Designing a minibinder against a DUF2577 family protein

A tyrosine supplies the only aromatic ring at this site on a DUF2577 family protein from a Clostridiales bacterium. The site is built largely from strands, with hydrophobic side chains and a scattering of charges.

Target sequence: MSIKYAGTAHDGGVTADIICGVVTSTSPLSVKIDNNVTLTGSALITPASIYSRTFNVNIGGTSYTGTVSSELAKGSYVMMVRAEGGQCYAIIDIIK

The starting design, a helical minibinder of 85 residues: PSSEEIMEFLSKATDKLAKIIIKNDPEIRSMAKLNTLIAAALVIKVIFEKMTPEEIQEVLDTGDYSLIQPYVEEGKAEFYRRFLQ

Backbone model:
């Protein structure tokens, strides 16, 4: 049985979770990932272990540093991974 | 090209490159699922930073892993450097 076009050993499930997006706002952080989908708020996660610097950990008024915000600008492209069945998208790095 | 055209290209390229990378690199494929995603994402970042759109399109059209192998090695090195330091 085809596993939702998973291809090789669940390829469809894994590769669909690697996503490129573009930053549409930095305060508050928002990232457009496709056609009409823009991620904001709790859908975005920037774990410190993934960023090479400090991270923006929160939405709605909790900002941890300006260093990360100086690297993320409107129009920046980012690579992301989607986790937990689409509940969270983690920013992995900025495409320079 | 318009911002919409750029995003469409990047989205399609990301999907196809991820498949090529995971299919052809047993080290990345054998990692735990989250690490596979992160390592592949870093490889794709390197590809987007270092290859022209025309070179990327050739990879997408041919599936020729040899065209991206140096960037795959670079992305894996970046993954280990960032998560094992």
């Amino acid at each position: 049985m085809s596993i939702k076009y998973a291809g090789t050993a669940h390829d469809g499930g894994v590769t669909a979770d690697i996503i490129c997006g573009v930053v549409t706002s930095t305060s508050p952080l928002s990232v457009k990932i496709d056609n009409n989908v823009t991620l904001t708020g709790s859908a975005l996660i920037t774990p410190a272990s993934i960023y090479s610097r400090t991270f923006n950990v929160n939405i709605g008024g909790t900002s941890y540093t300006g260093t990360v915000s100086s690297e993320l600008a409107k129009g920046s492209y980012v690579m992301m991974v989607r986790a937990e069945g689409g509940q969270c998208y983690a920013i992995i790095d900025i495409i320079k | 090209p318009s911002s919409e055209e750029i995003m469409e290209f990047l989205s399609k390229a990301t999907d196809k490159l991820a498949k090529i990378i995971i299919k052809n690199d047993p080290e990345i494929r054998s990692m735990a699922k989250l690490n596979t995603l992160i390592a592949a994402a870093l490889v794709i970042k390197v590809i987007f930073e270092k290859m022209t759109p025309e070179e990327i399109q050739e990879v997408l059209d041919t599936g020729d892993y040899s065209l991206i192998q140096p960037y795959v090695e670079e992305g894996k090195a970046e993954f280990y450097r960032r998560f094992l330091q």

Binder helix 1 runs from that tyrosine, Y77, to target T15. Helix 3 crosses target V81, M79 and I92, and helix 5 lies near target D93. All structures and outcomes here are computed predictions, with no binding measured in the lab. Each variant is made from the running best, initially the starting design, and its replacements carry forward only if it improves on that design.

1. What does L10R do in helix 1? Result: It is predicted to be neutral. Leucine rests against target C20 and Y77, while arginine keeps only C20. A new hydrogen bond between binder D15 and target T15 may offset the loss.

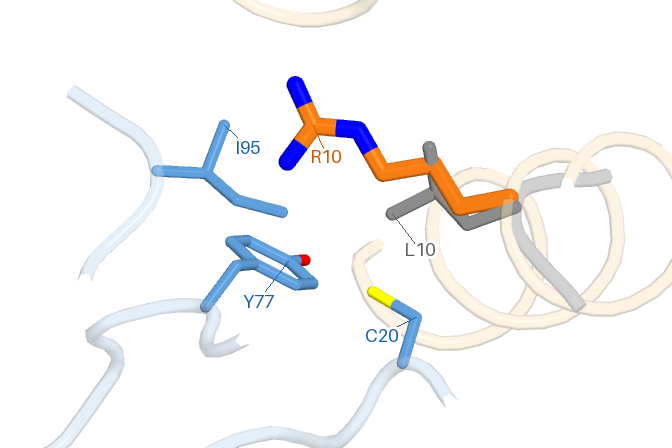
L10R is shown with the old side chain in gray, the new one in orange, and target C20, Y77 and I95 in blue. Here and below, any dashes link polar atoms that lie close in one sampled model; the text counts only contacts that most of the models share.

2. How do A18M, L42I and F83S fare together? Result: This variant is predicted to be strongly deleterious. Methionine 18 adds target I18 to its contact with T15, but isoleucine 42 loses target D93 and only grazes I92. Position 83 has no lasting contact either way. The binder shifts on the target, and no single replacement can take the blame.

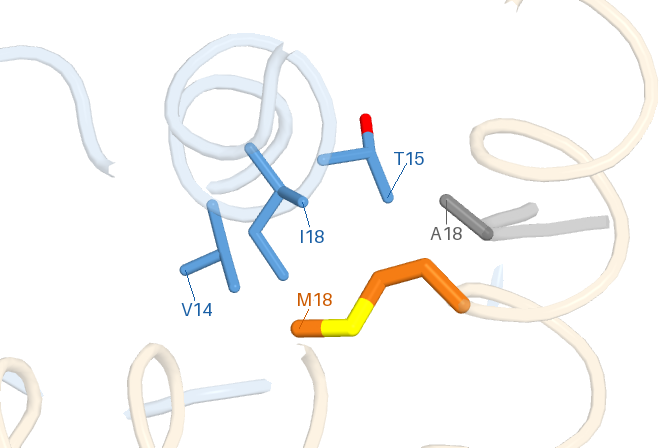
A18M is shown with target V14, T15 and I18.

3. What happens with E49A in helix 3? Result: The replacement is predicted to be deleterious. Glutamate lies against target I95 and K96 and hydrogen bonds to the K96 backbone. Alanine keeps none of this, and binder K45 also loses target I95. Reaching this end of the target probably takes a longer, polar side chain.

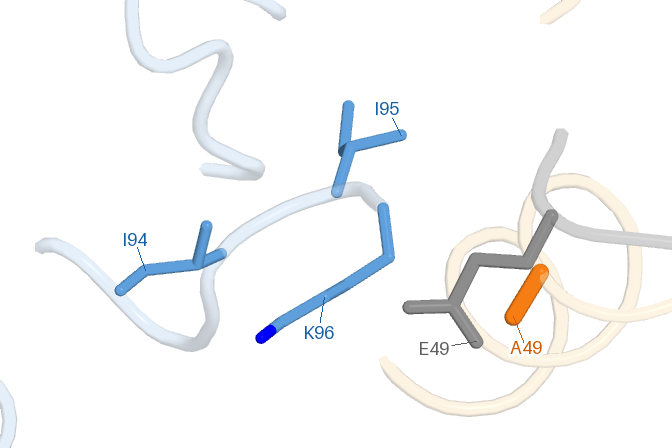
E49A appears beside target I94, I95 and K96.

4. Does M7Q change anything in helix 1? Result: Its effect is predicted to be neutral. Methionine covers target G21, V22 and Y77. Glutamine retains only V22 but hydrogen bonds to the backbone of target K32, apparently an even trade of packing for a polar contact.

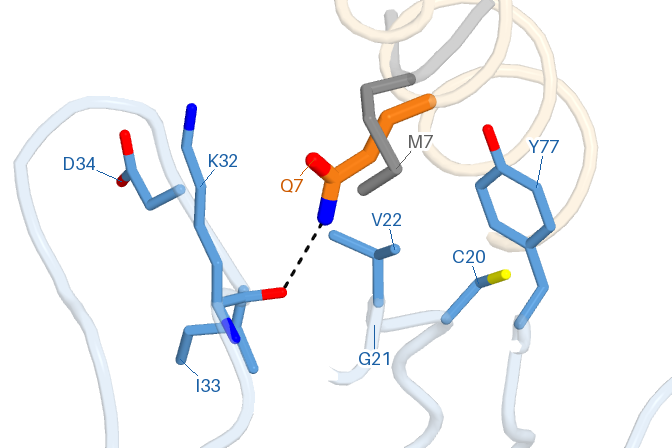
M7Q is drawn with target residues including G21, V22, K32 and Y77.

5. What about R82K in helix 5? Result: This too is predicted to be neutral. Lysine preserves the salt bridge to target D93 and gives up arginine's hydrogen bond to the backbone of target I92. That bond seems dispensable while the positive charge remains.

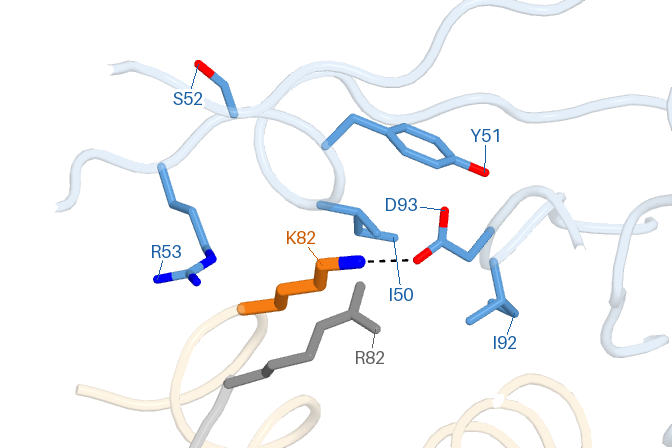
Binder R82K is shown with target I92, D93 and the stretch from I50 to R53.

6. Where do M7L, L42V and F83H lead? Result: The combination is predicted to be strongly deleterious. Leucine 7 trades target V22 and Y77 for C20, K32 and I33, while position 83 stays off the interface. Valine 42 loses target I92 and D93, and other helix 3 contacts with target M79 and I95 disappear. As in variant 2, a beta-branched residue at 42 may fit poorly, though neither variant isolates it.

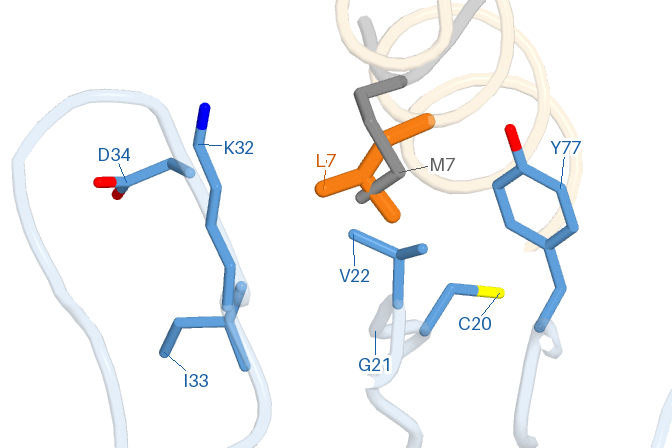
M7L appears among target C20, G21, V22, K32, I33, D34 and Y77.

7. What comes of L37V, F48L and E78S? Result: Together they are predicted to be deleterious. Valine 37 no longer reaches target I18, and leucine 48 keeps target I95 but loses M79. Serine 78 removes a negative charge near target D93, yet any relief from repulsion appears outweighed by the shrinking of two hydrophobic side chains.

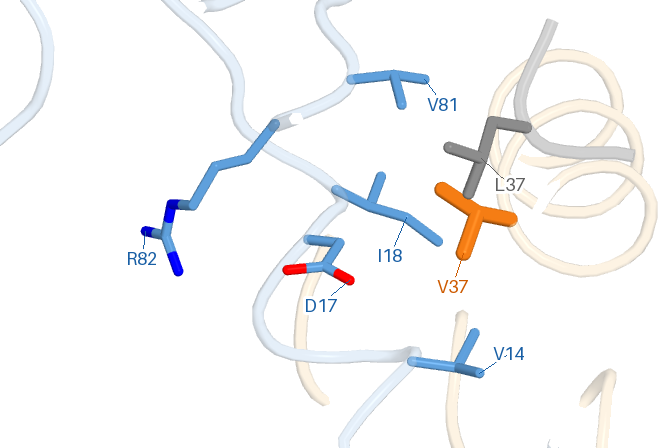
L37V is shown with target V14, D17, I18, V81 and R82.

8. How does the binder respond to I44T? Result: The change is predicted to be strongly deleterious. Both side chains touch target M79, so the contacts explain little, although binder E49 loses target I95. A plausible reason is that the smaller, polar threonine is a poor partner for a hydrophobic methionine.

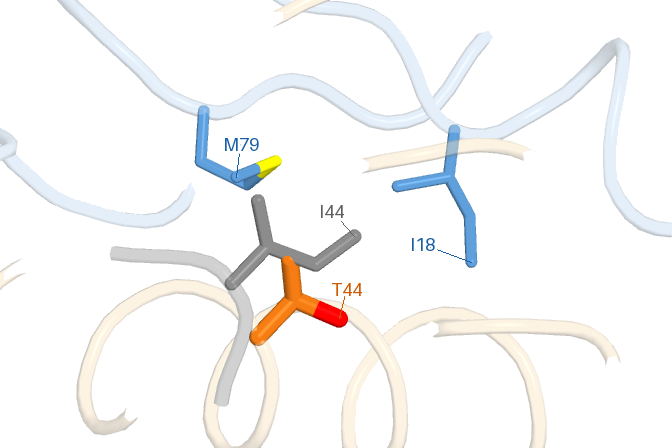
I44T is drawn beside target I18 and M79.

9. What if L42I, I44A and E78R come together? Result: They are predicted to be strongly deleterious. The binder can no longer be placed reliably, so there are no new contacts to read. Arginine 78 could in principle complement target D93, but the other replacements may undermine packing against target I92 and M79.

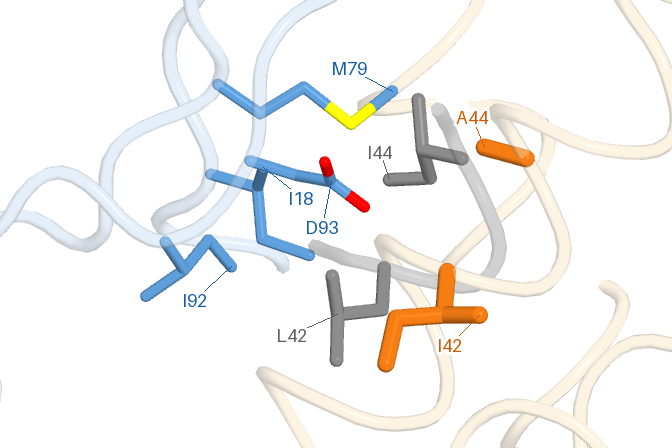
L42I and I44A are shown with target I18, M79, I92 and D93.

10. How do M7I, L10F and I44L perform? Result: The set is predicted to be deleterious. All three positions stay hydrophobic and keep their partners, while binder A41 loses target M79. Side-chain shape may matter here, but the contacts do not identify a cause.

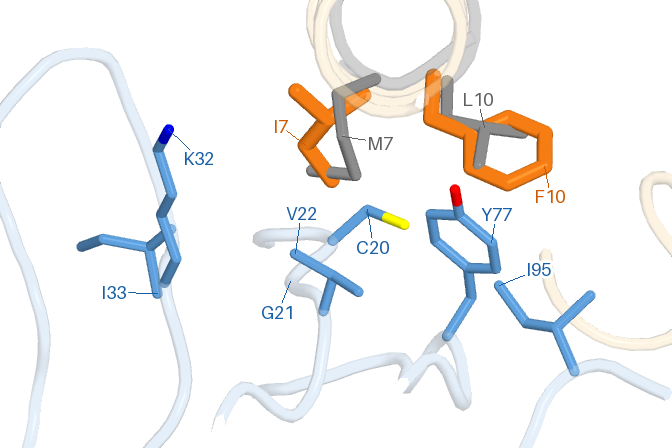
M7I and L10F appear with target residues including C20, G21, V22 and Y77.

11. What is the effect of M7F, L34E and L37K? Result: This variant is predicted to be beneficial and becomes the running best. Phenylalanine 7 keeps target G21 and V22, leaves Y77 and extends over K32, I33 and D34. Position 34 goes from brushing target V81 to brushing A83. Lysine 37 gives up target V14 and I18 but still lies against V81, adding a salt bridge to target D17 and a hydrogen bond to the target R82 backbone. The broad ring and the complementary charge are both plausible contributors, and their effects cannot be separated.

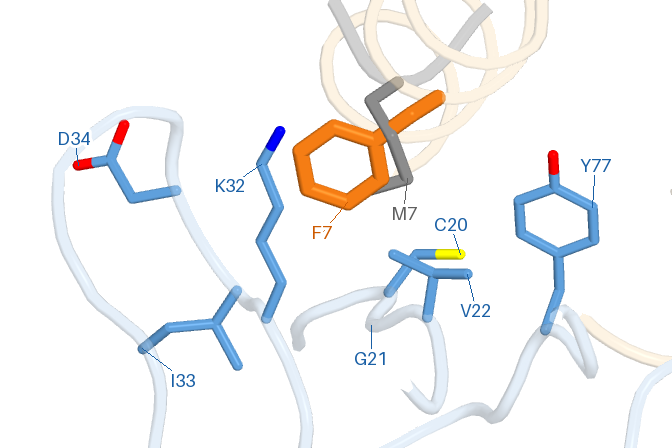
M7F is shown with target C20, G21, V22, K32, I33, D34 and Y77.

12. What does L10R do in this new setting? Result: Now it is predicted to be beneficial, and it joins the running best. Arginine holds both target C20 and Y77, as leucine does. Binder F7 exchanges target G21 for Y77, and the backbones of binder S3 and F7 gain hydrogen bonds to that tyrosine. The contrast with variant 1 suggests that arginine's value depends on its surroundings, perhaps on F7 one helical turn away.

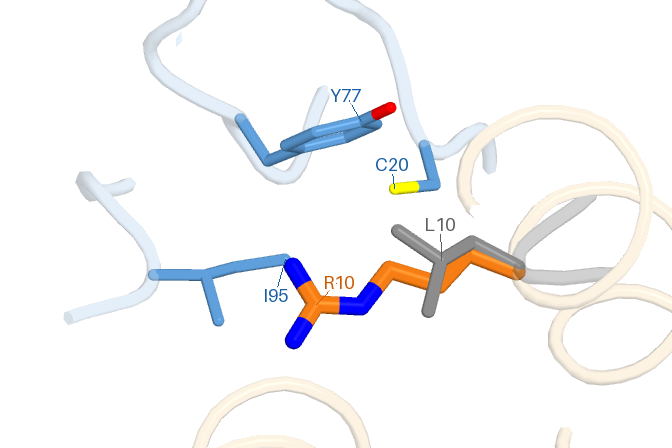
L10R is drawn with target C20, Y77 and I95.

13. How do T14N, K19Y and F48Y fare? Result: The trio is predicted to be deleterious. Threonine 14 sits against target I18 and I19, which asparagine only skims. Position 19 moves from target T15 to T8, and tyrosine 48 lacks the contact with target C20 that phenylalanine has in the running best. Binder F7 and R10 also lose target Y77, suggesting that helix 1 is less well seated.

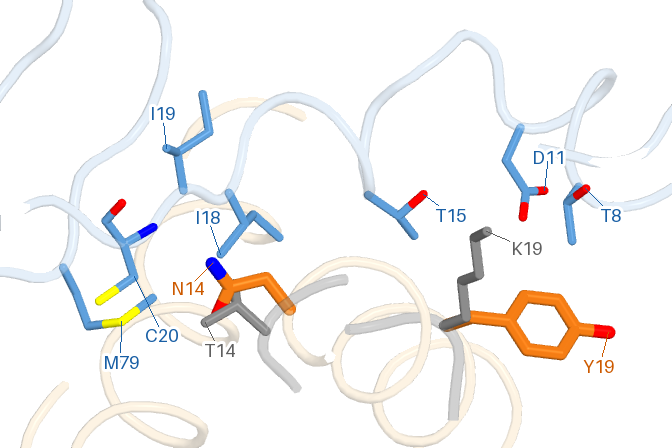
T14N and K19Y appear with target residues including T8, T15, I18 and I19.

14. What follows from K45D in helix 3? Result: The replacement is predicted to be strongly deleterious. Lysine forms a salt bridge with target D93, whereas aspartate puts a negative charge beside it. Turning attraction into repulsion is the likely cause, and a new salt bridge from binder K33 to target E84 does not make up for it.

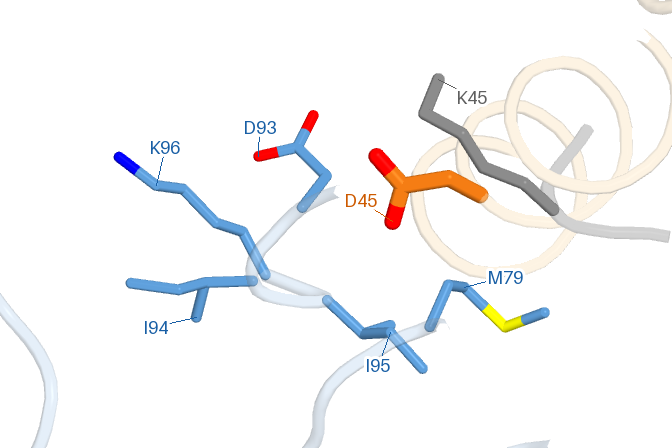
K45D is shown with target M79, D93, I94, I95 and K96.

15. Do F7W, R10K and A18S make a difference? Result: Their combined effect is predicted to be neutral. Tryptophan covers much the same patch as phenylalanine, with a hydrogen bond to the target C20 backbone in place of the one to Y77. Lysine 10 keeps target C20 and Y77, and serine 18 keeps target T15 and I18. Similar chemistry seems to preserve each role.

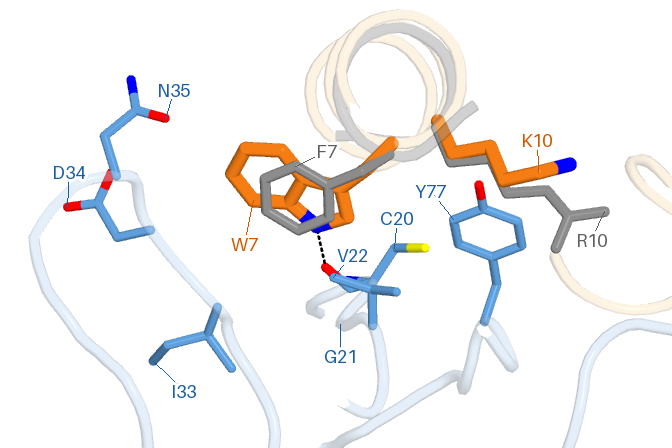
F7W and R10K are drawn with target residues including C20, V22, I33, D34 and Y77.

16. What about T36I in helix 3? Result: It is predicted to be neutral. Either side chain makes only glancing contact with target V14, so the added hydrophobic surface probably has little to rest on.

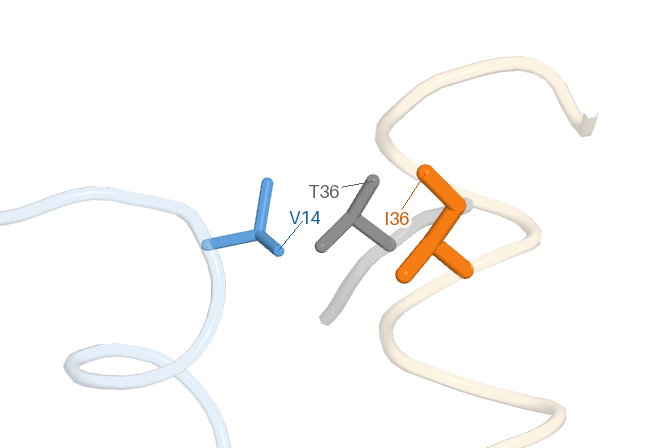
T36I appears beside target V14.

17. What happens with F7L, K33D and I44R? Result: The variant is predicted to be strongly deleterious, and no dependable arrangement of the complex emerges. It removes the ring at 7, reverses a charge beside target V14 and puts a charge where isoleucine meets target M79. The last is a reasonable suspect given I44T, but all three could contribute.

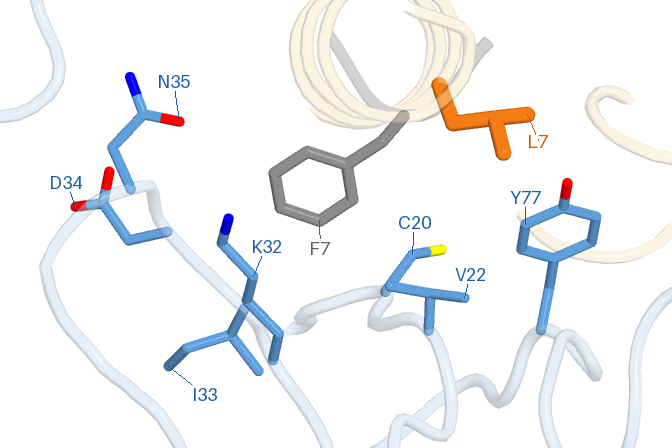
F7L is shown with target residues including V22, K32, I33, D34 and Y77.

18. What does A18M do on its own? Result: It is predicted to be strongly deleterious. Alanine fits against target T15 and I18, while methionine keeps only I18. Along the same helix, T14 loses target I19, R10 loses target Y77, and the F7 backbone loses its hydrogen bond to that tyrosine. The bulkier residue may push helix 1 out of place, which would also fit variant 2 and the tolerance of serine in variant 15.

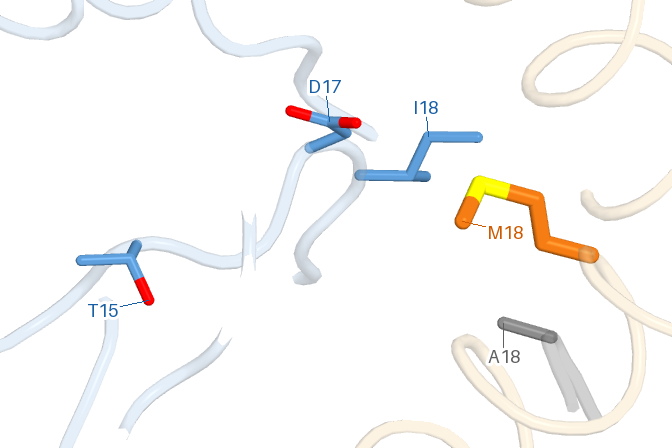
A18M is drawn with target T15, D17 and I18.

The best design overall is variant 12, which carries M7F, L10R, L34E and L37K. It is predicted to improve on the starting design, and its interface is modelled with confidence.

Final sequence: PSSEEIFEFRSKATDKLAKIIIKNDPEIRSMAKENTKIAAALVIKVIFEKMTPEEIQEVLDTGDYSLIQPYVEEGKAEFYRRFLQ

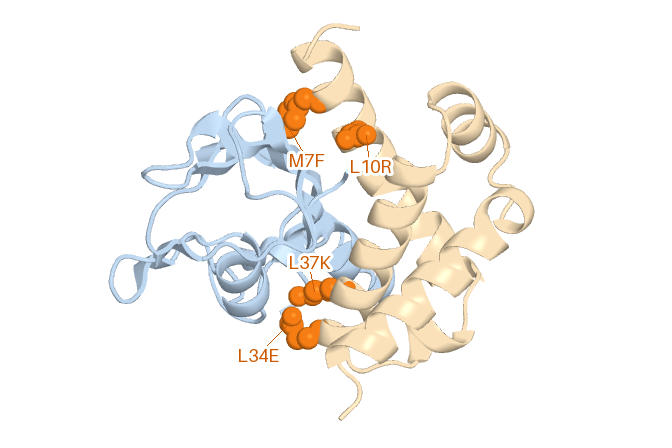
The final complex is shown with the target in pale blue, the binder in pale orange, and the side chains from M7F, L10R, L34E and L37K as orange spheres.

So what does this target want from a binder? On helix 1, the predictions favor an aromatic residue at 7 spanning target V22 and K32 to D34, paired with a long, positively charged residue at 10 beside target C20 and Y77. They also favor a small residue at 18. Keeping T14 looks prudent, although it is never replaced alone.

On helix 3, they favor a hydrophobic face over target M79, I92 and I95. The evidence is clearest for I44, while support for L42 and F48 comes from combined replacements. Charged side chains flank this face: K45 pairs with target D93, E49 reaches the target K96 backbone, and K37, introduced along with F7 and E34, pairs with target D17. On helix 5, either arginine or lysine at 82 can meet target D93.

The predictions argue most clearly against bulk at binder position 18, a smaller polar residue at 44, a negative charge at 45 and trimming 49 to alanine.